The target is a DUF443 family protein from Listeria.

Target sequence: MTIKITRKTGIGSGITPVKIRIENEEIVKLDNHQSHFFMPKMEKTKVCVTNWFYGSQEAVLENNNDVIVRINRKALILNYSMFPFLFFGLLATSWESTVIALILCLASFFYSRKHWFEFVKIK

Starting binder sequence: MSLKDIINIILFLINIDKLPNDESKKITEFALSIVTKLKEKAKNKGDSKEKIEKYEILEIAFEIQLIINDIREKEAEKIEEKEKHQ

Predicted structure:
């Protein structure tokens, strides 16, 4: 009767270990492709992931769950969206493009605090 | 270089480093390629010294980011070797 958590986030933001918090009692550090197994004390176990300023929403895992931690696609797309405006602002010396990039950067930062990582259950 | 340009460079570097390493590298290589071509075009046309210097600073910033990407690839290789010996 175990829970398995596997990190599959890629190298980039993932060179440093991510911290997985289990029931606010145990912190486990995972490198990319690394797995952690534990025996839950309760039927439902609350977990979350953080790395620096970025994290996940709290997930509730049940006994015998096998889950993956990955980068949330919506957060990734939001992060990608600022680069055309940053680059155009540099090349064209455009304040409009720079302001749009700043707004997108702030949106990405606040969204990523709770939505950069996500848990995905494996069947 | 203007304050706007400095802000854009800083935001680019902070946020490009957040992405998965292979994507970060591809975007940075593309950006470097464009800036290098624009710098050479500006030199051939005899554009202002300030414009050429802006492109040179951008090249340095993107080259530094590519060095960071290479360091991260090497660190990932060390982690893989460590896991083989366990």
């Amino acid at each position: 009767m175990t829970i398995k958590i596997t990190r599959k986030t890629g190298i980039g933001s993932g060179i440093t270990p991510v911290k997985i918090r289990i029931e606010n009692e145990e912190i486990v550090k995972l490198d990319n492709h690394q797995s952690h197994f534990f025996m839950p004390k309760m039927e439902k176990t609350k977990v979350c992931v953080t790395n620096w300023f970025y994290g996940s929403q709290e997930a509730v895992l049940e006994n015998n769950n096998d889950v993956i931690v990955r980068i949330n696609r919506k957060a990734l797309i939001l992060n990608y969206s600022m680069f055309p405006f940053l680059f155009f602002g540099l090349l064209a010396t455009s304040w409009e493009s720079t302001v749009i990039a700043l707004i997108l950067c702030l949106a990405s930062f606040f969204y990523s605090r709770k939505h950069w990582f996500e848990f995905v259950k494996i069947k | 270089m203007s304050l706007k340009d400095i802000i854009n460079i800083i935001l680019f570097l902070i946020n490009i480093d957040k992405l998965p390493n292979d994507e970060s590298k591809k975007i940075t290589e593309f950006a470097l390629s464009i800036v290098t071509k624009l710098k050479e075009k500006a030199k051939n046309k005899g554009d202002s010294k300030e414009k050429i210097e802006k492109y040179e600073i951008l090249e340095i910033a993107f080259e530094i980011q590519l060095i960071i990407n290479d360091i991260r690839e090497k660190e990932a290789e060390k982690i893989e070797e460590k896991e083989k010996h366990q």

All structures and binding outcomes here are computed predictions, not measurements.

How does the I16L+L58I variant compare with the starting binder in affinity? It is predicted to bind better and becomes the working design. Both swaps reshape a hydrophobic side chain without changing its partner: L16 in helix 1 still meets target F83, and I58 in helix 3 still meets target L90. Binder L11, F12 and I27 gain contacts with target C105, F87 and F83, respectively, while binder K4 and N8 lose some packing. The hydrophobic face may fit more snugly, though neither mutation can be credited alone.

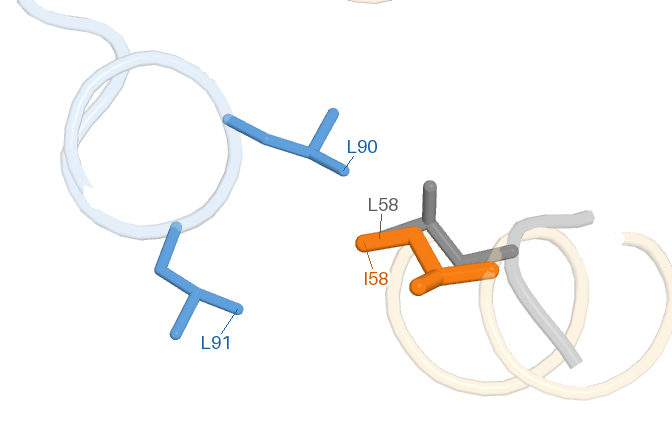
L58I beside target L90 and L91, with the old side chain gray, the new one orange and target residues blue. Each close-up shows one of several predicted models, with close polar atoms joined by dashes; some don't hold up in repeat predictions, and the text doesn't count them.

What happens to affinity when D5E+N15T is introduced? Predicted affinity falls, and the pair is set aside. In helix 1, binder D5 rests against target L90, whereas the longer E5 only grazes target L90 and T93. T15 keeps the asparagine's contacts with target N79, M82 and F83. Binder K54 and F62 lose packing against target L90 and F87, so the fit may loosen, but either mutation could be responsible.

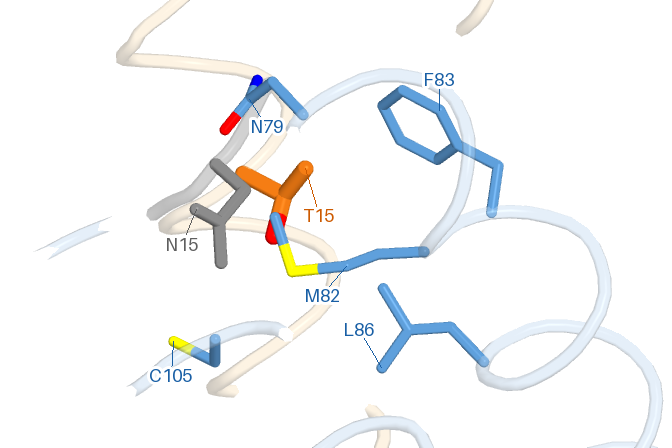
N15T among target N79, M82, F83, L86 and C105.

Is L11E+N15L a better binder than the working design? No, it is predicted to bind far worse. Binder L11 lies against target L86, L102 and C105, and E11 retains only L86. Placing a charge in this nonpolar patch is probably costly. L15 adds contact with target L86 but loses a backbone hydrogen bond to target N79, so both mutations may contribute.

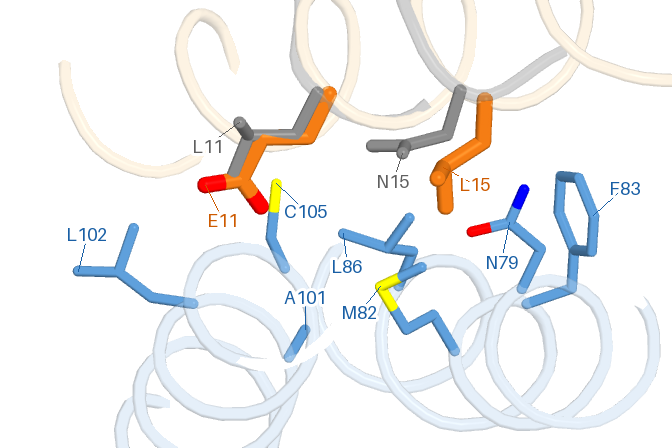
L11E+N15L with target residues including N79, F83, L86, L102 and C105.

How does L19G+E83N measure up to the working design? It falls far short in the prediction, and no reliable bound arrangement emerges. Binder L19, in the loop after helix 1, normally nestles against target N79, Y80 and F83. Glycine removes that side chain and makes the loop more flexible, a plausible cause. The helix 3 mutation removes a negative charge near target D31, but this variant cannot separate the two effects.

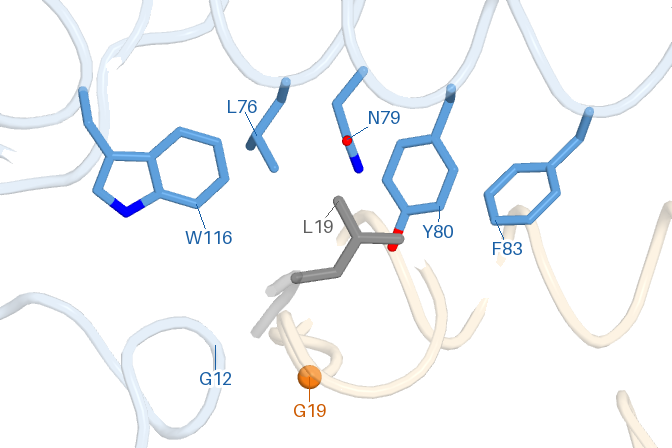
L19G with nearby target residues, including N79, Y80 and F83.

What does E23R do to affinity? Modelled affinity holds steady, and the working design keeps E23. Both glutamate and arginine at this helix 2 position hydrogen-bond to target Y80. A tyrosine hydroxyl can donate or accept a hydrogen bond, which may explain why either charge is tolerated.

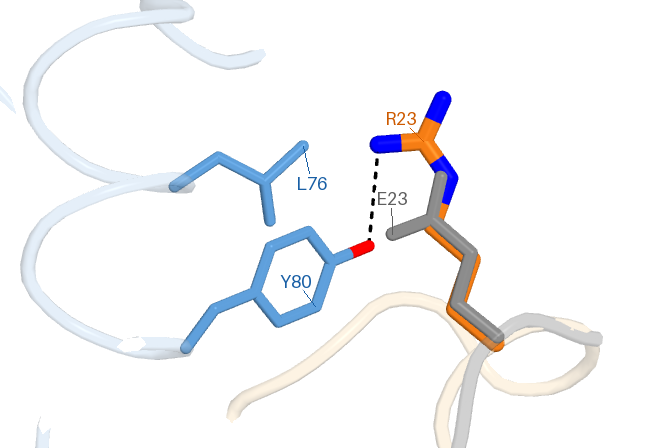
E23R beside target L76 and Y80.

Would you agree that N15L+R72K improves on the working design? The prediction disagrees: it binds far worse. L15 still touches target M82 and F83 but again lacks the backbone bond to target N79. In helix 3, K72 gives up the arginine's contact with target I15, and binder K18 and P20 lose target W116 and I71. Both variants containing N15L fare badly, which casts suspicion on leucine here, although neither tests it alone.

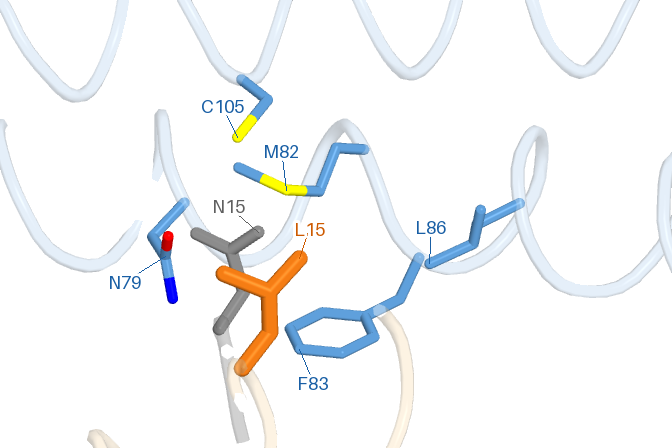
N15L surrounded by target N79, M82, F83, L86 and C105.

Where does S2Y stand relative to the working design? It is a close match in predicted affinity and is not kept. Binder S2, near the chain's start, has no stable partner, while tyrosine reaches target T93. A contact made from a presumably mobile end may be worth little.

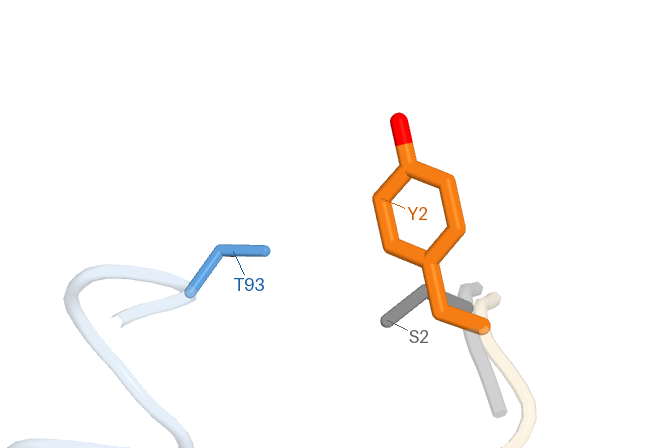
S2Y next to target T93.

How does affinity respond to E80Q? It is computed to stay about level, so E80 remains. This helix 3 glutamate only brushes target H33, and glutamine makes no lasting contact, suggesting that the position contributes little.

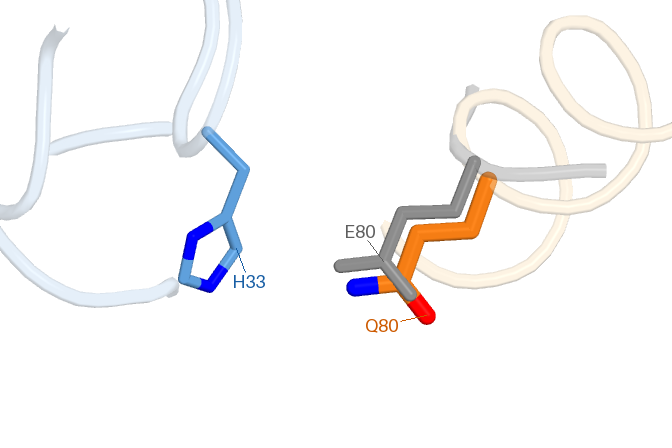
E80Q near target H33.

Does I79M make a better binder? No, predicted binding is about equal, and I79 stays. This helix 3 side chain shifts from target D31 to target I15, while binder R72 loses its own contact with I15. Methionine finds a suitably hydrophobic partner, but the gain and losses may cancel.

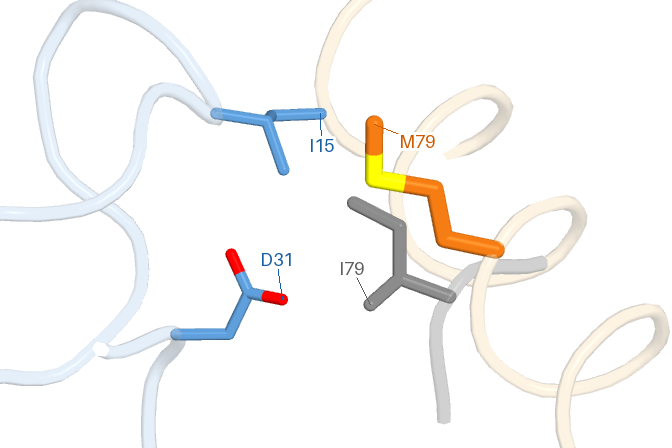
I79M with target I15 and D31.

How does K54R+E83K compare with the working design? The two are closely matched in modelled affinity, and neither helix 3 mutation is adopted. R54 keeps the hydrogen bond to the backbone of target L90 but loses lysine's packing there and its bond to target T93. K83 removes the like-charge pairing with target D31, yet only skims D31 and N32. The effects could offset each other, or both could be small.

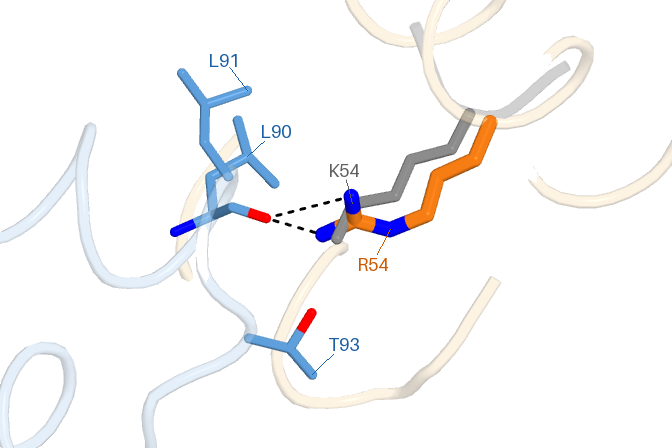
K54R beside target L90, L91 and T93.

What happens to affinity with E83N alone? Predicted affinity rises, and the mutation joins the working design. Binder E83 holds a negative charge close to target D31, whereas neutral N83 hydrogen-bonds to target D31 and Q34 and rests against Q34. Exchanging repulsion for hydrogen bonding is the likely benefit. This also points to L19G as the damaging half of L19G+E83N.

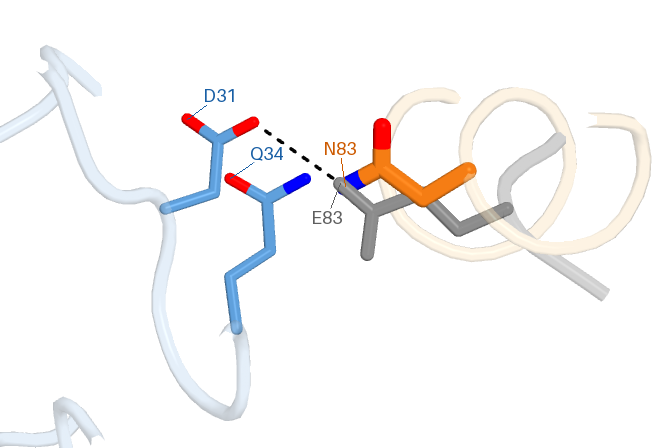
E83N with target D31 and Q34.

Is the K4I variant a stronger binder than the working design? Yes, it is predicted to bind better, and it is carried forward. In helix 1, I4 keeps lysine's contacts with target T93 and W95, giving up target T98 and a hydrogen bond to the backbone of target G89. Binder D5 gains a hydrogen bond to target T93, and binder N8 now touches target L86. A compact nonpolar side chain may suit the tryptophan and let its neighbors settle more closely.

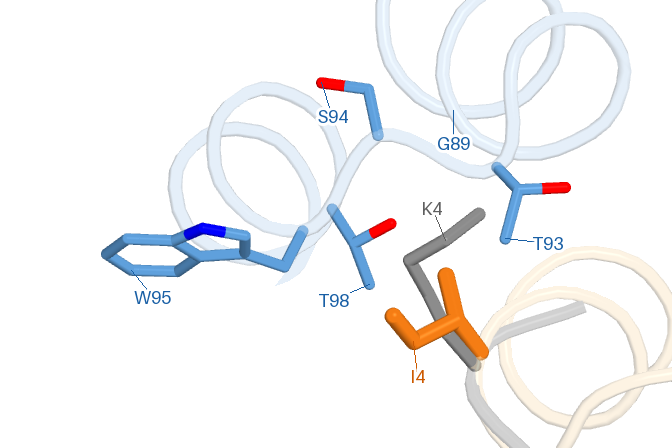
K4I among target G89, T93, S94, W95 and T98.

How does E75I fare against the working design? Its expected affinity is about the same, so E75 is retained. Either side chain at this helix 3 position leans on target I15. Glutamate's nonpolar stem may already supply what that contact needs.

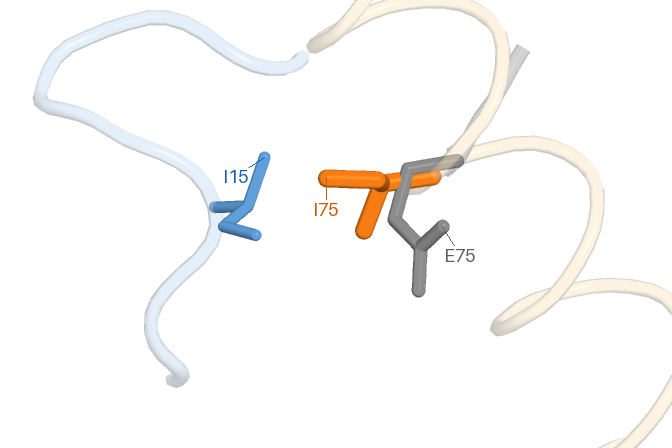
E75I next to target I15.

What becomes of affinity when M1Y is introduced? It drops in the prediction, and M1 stays. The binder's first residue lightly touches target L90 as methionine and has no settled partner as tyrosine. So small a contact change does not readily explain the drop.

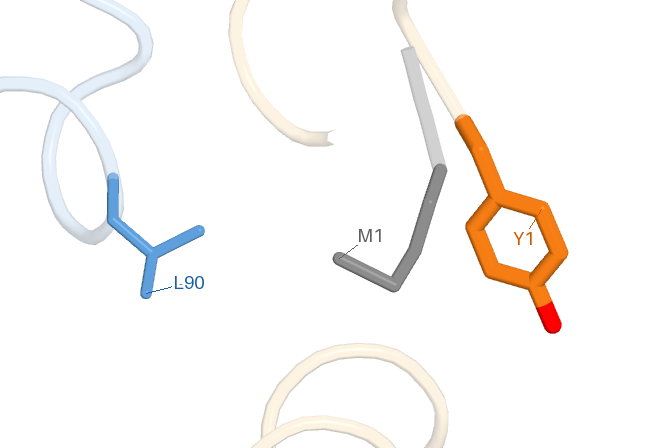
M1Y near target L90.

Does N83H bind more tightly than the working design? No, it is predicted to be about equal, and N83 remains. Histidine preserves the hydrogen bond to target D31 and adds packing against target D31 and Q34. The tie fits the idea that hydrogen bonding without a negative charge matters more here than size.

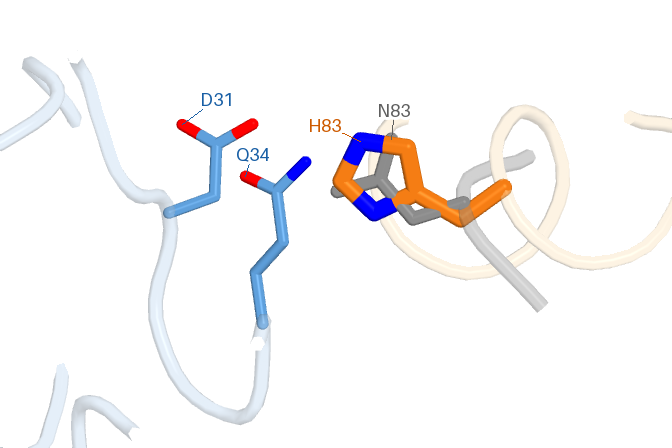
N83H beside target D31 and Q34.

How does I9L compare in affinity with the working design? It is modelled as a close match and is not taken up. Both isomers contact target L90 from helix 1, although binder D5 loses its contact with that leucine. The position appears to accept either branching pattern.

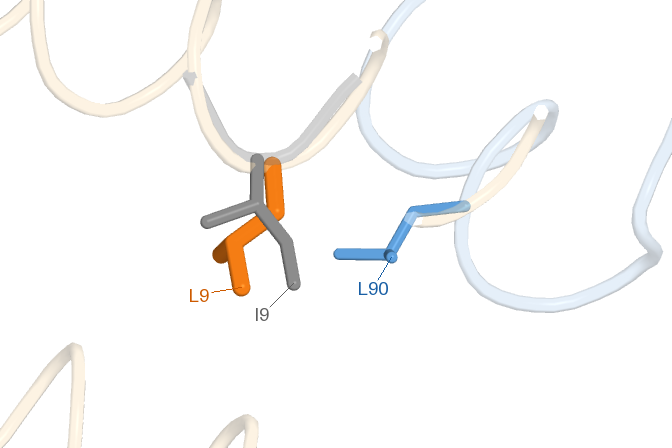
I9L with target L90.

The best design overall carries K4I+I16L+L58I+E83N. It is predicted to bind far better than the start, with a confidently modelled interface.

Its sequence is: MSLIDIINIILFLINLDKLPNDESKKITEFALSIVTKLKEKAKNKGDSKEKIEKYEIIEIAFEIQLIINDIREKEAEKIEEKNKHQ

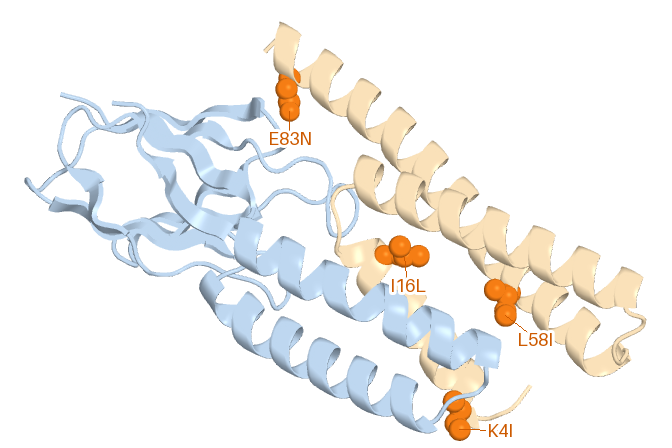
The whole final complex, with the target pale blue, the binder pale orange and side chains that differ from the start as orange spheres.

For this target, the predictions favor a broad hydrophobic face. Binder L11, F12, L16 and L19 cover target Y80, F83, L86 and F87, helped by helix 2, while binder I9 and I58 meet target L90. They also favor isoleucine at binder position 4, against target T93 and W95, and asparagine or histidine at binder position 83, bonding to target D31. Binder N8, K18, E23 and K54 supply further hydrogen bonds, and positions 2, 9, 23, 75, 79 and 80 tolerate the substitutions tried.

The predictions argue against glycine at binder position 19, glutamate at 83 and tyrosine at 1. With less certainty, since these mutations appear only in pairs, they also discourage putting a negative charge at position 11 or replacing N15, especially with leucine.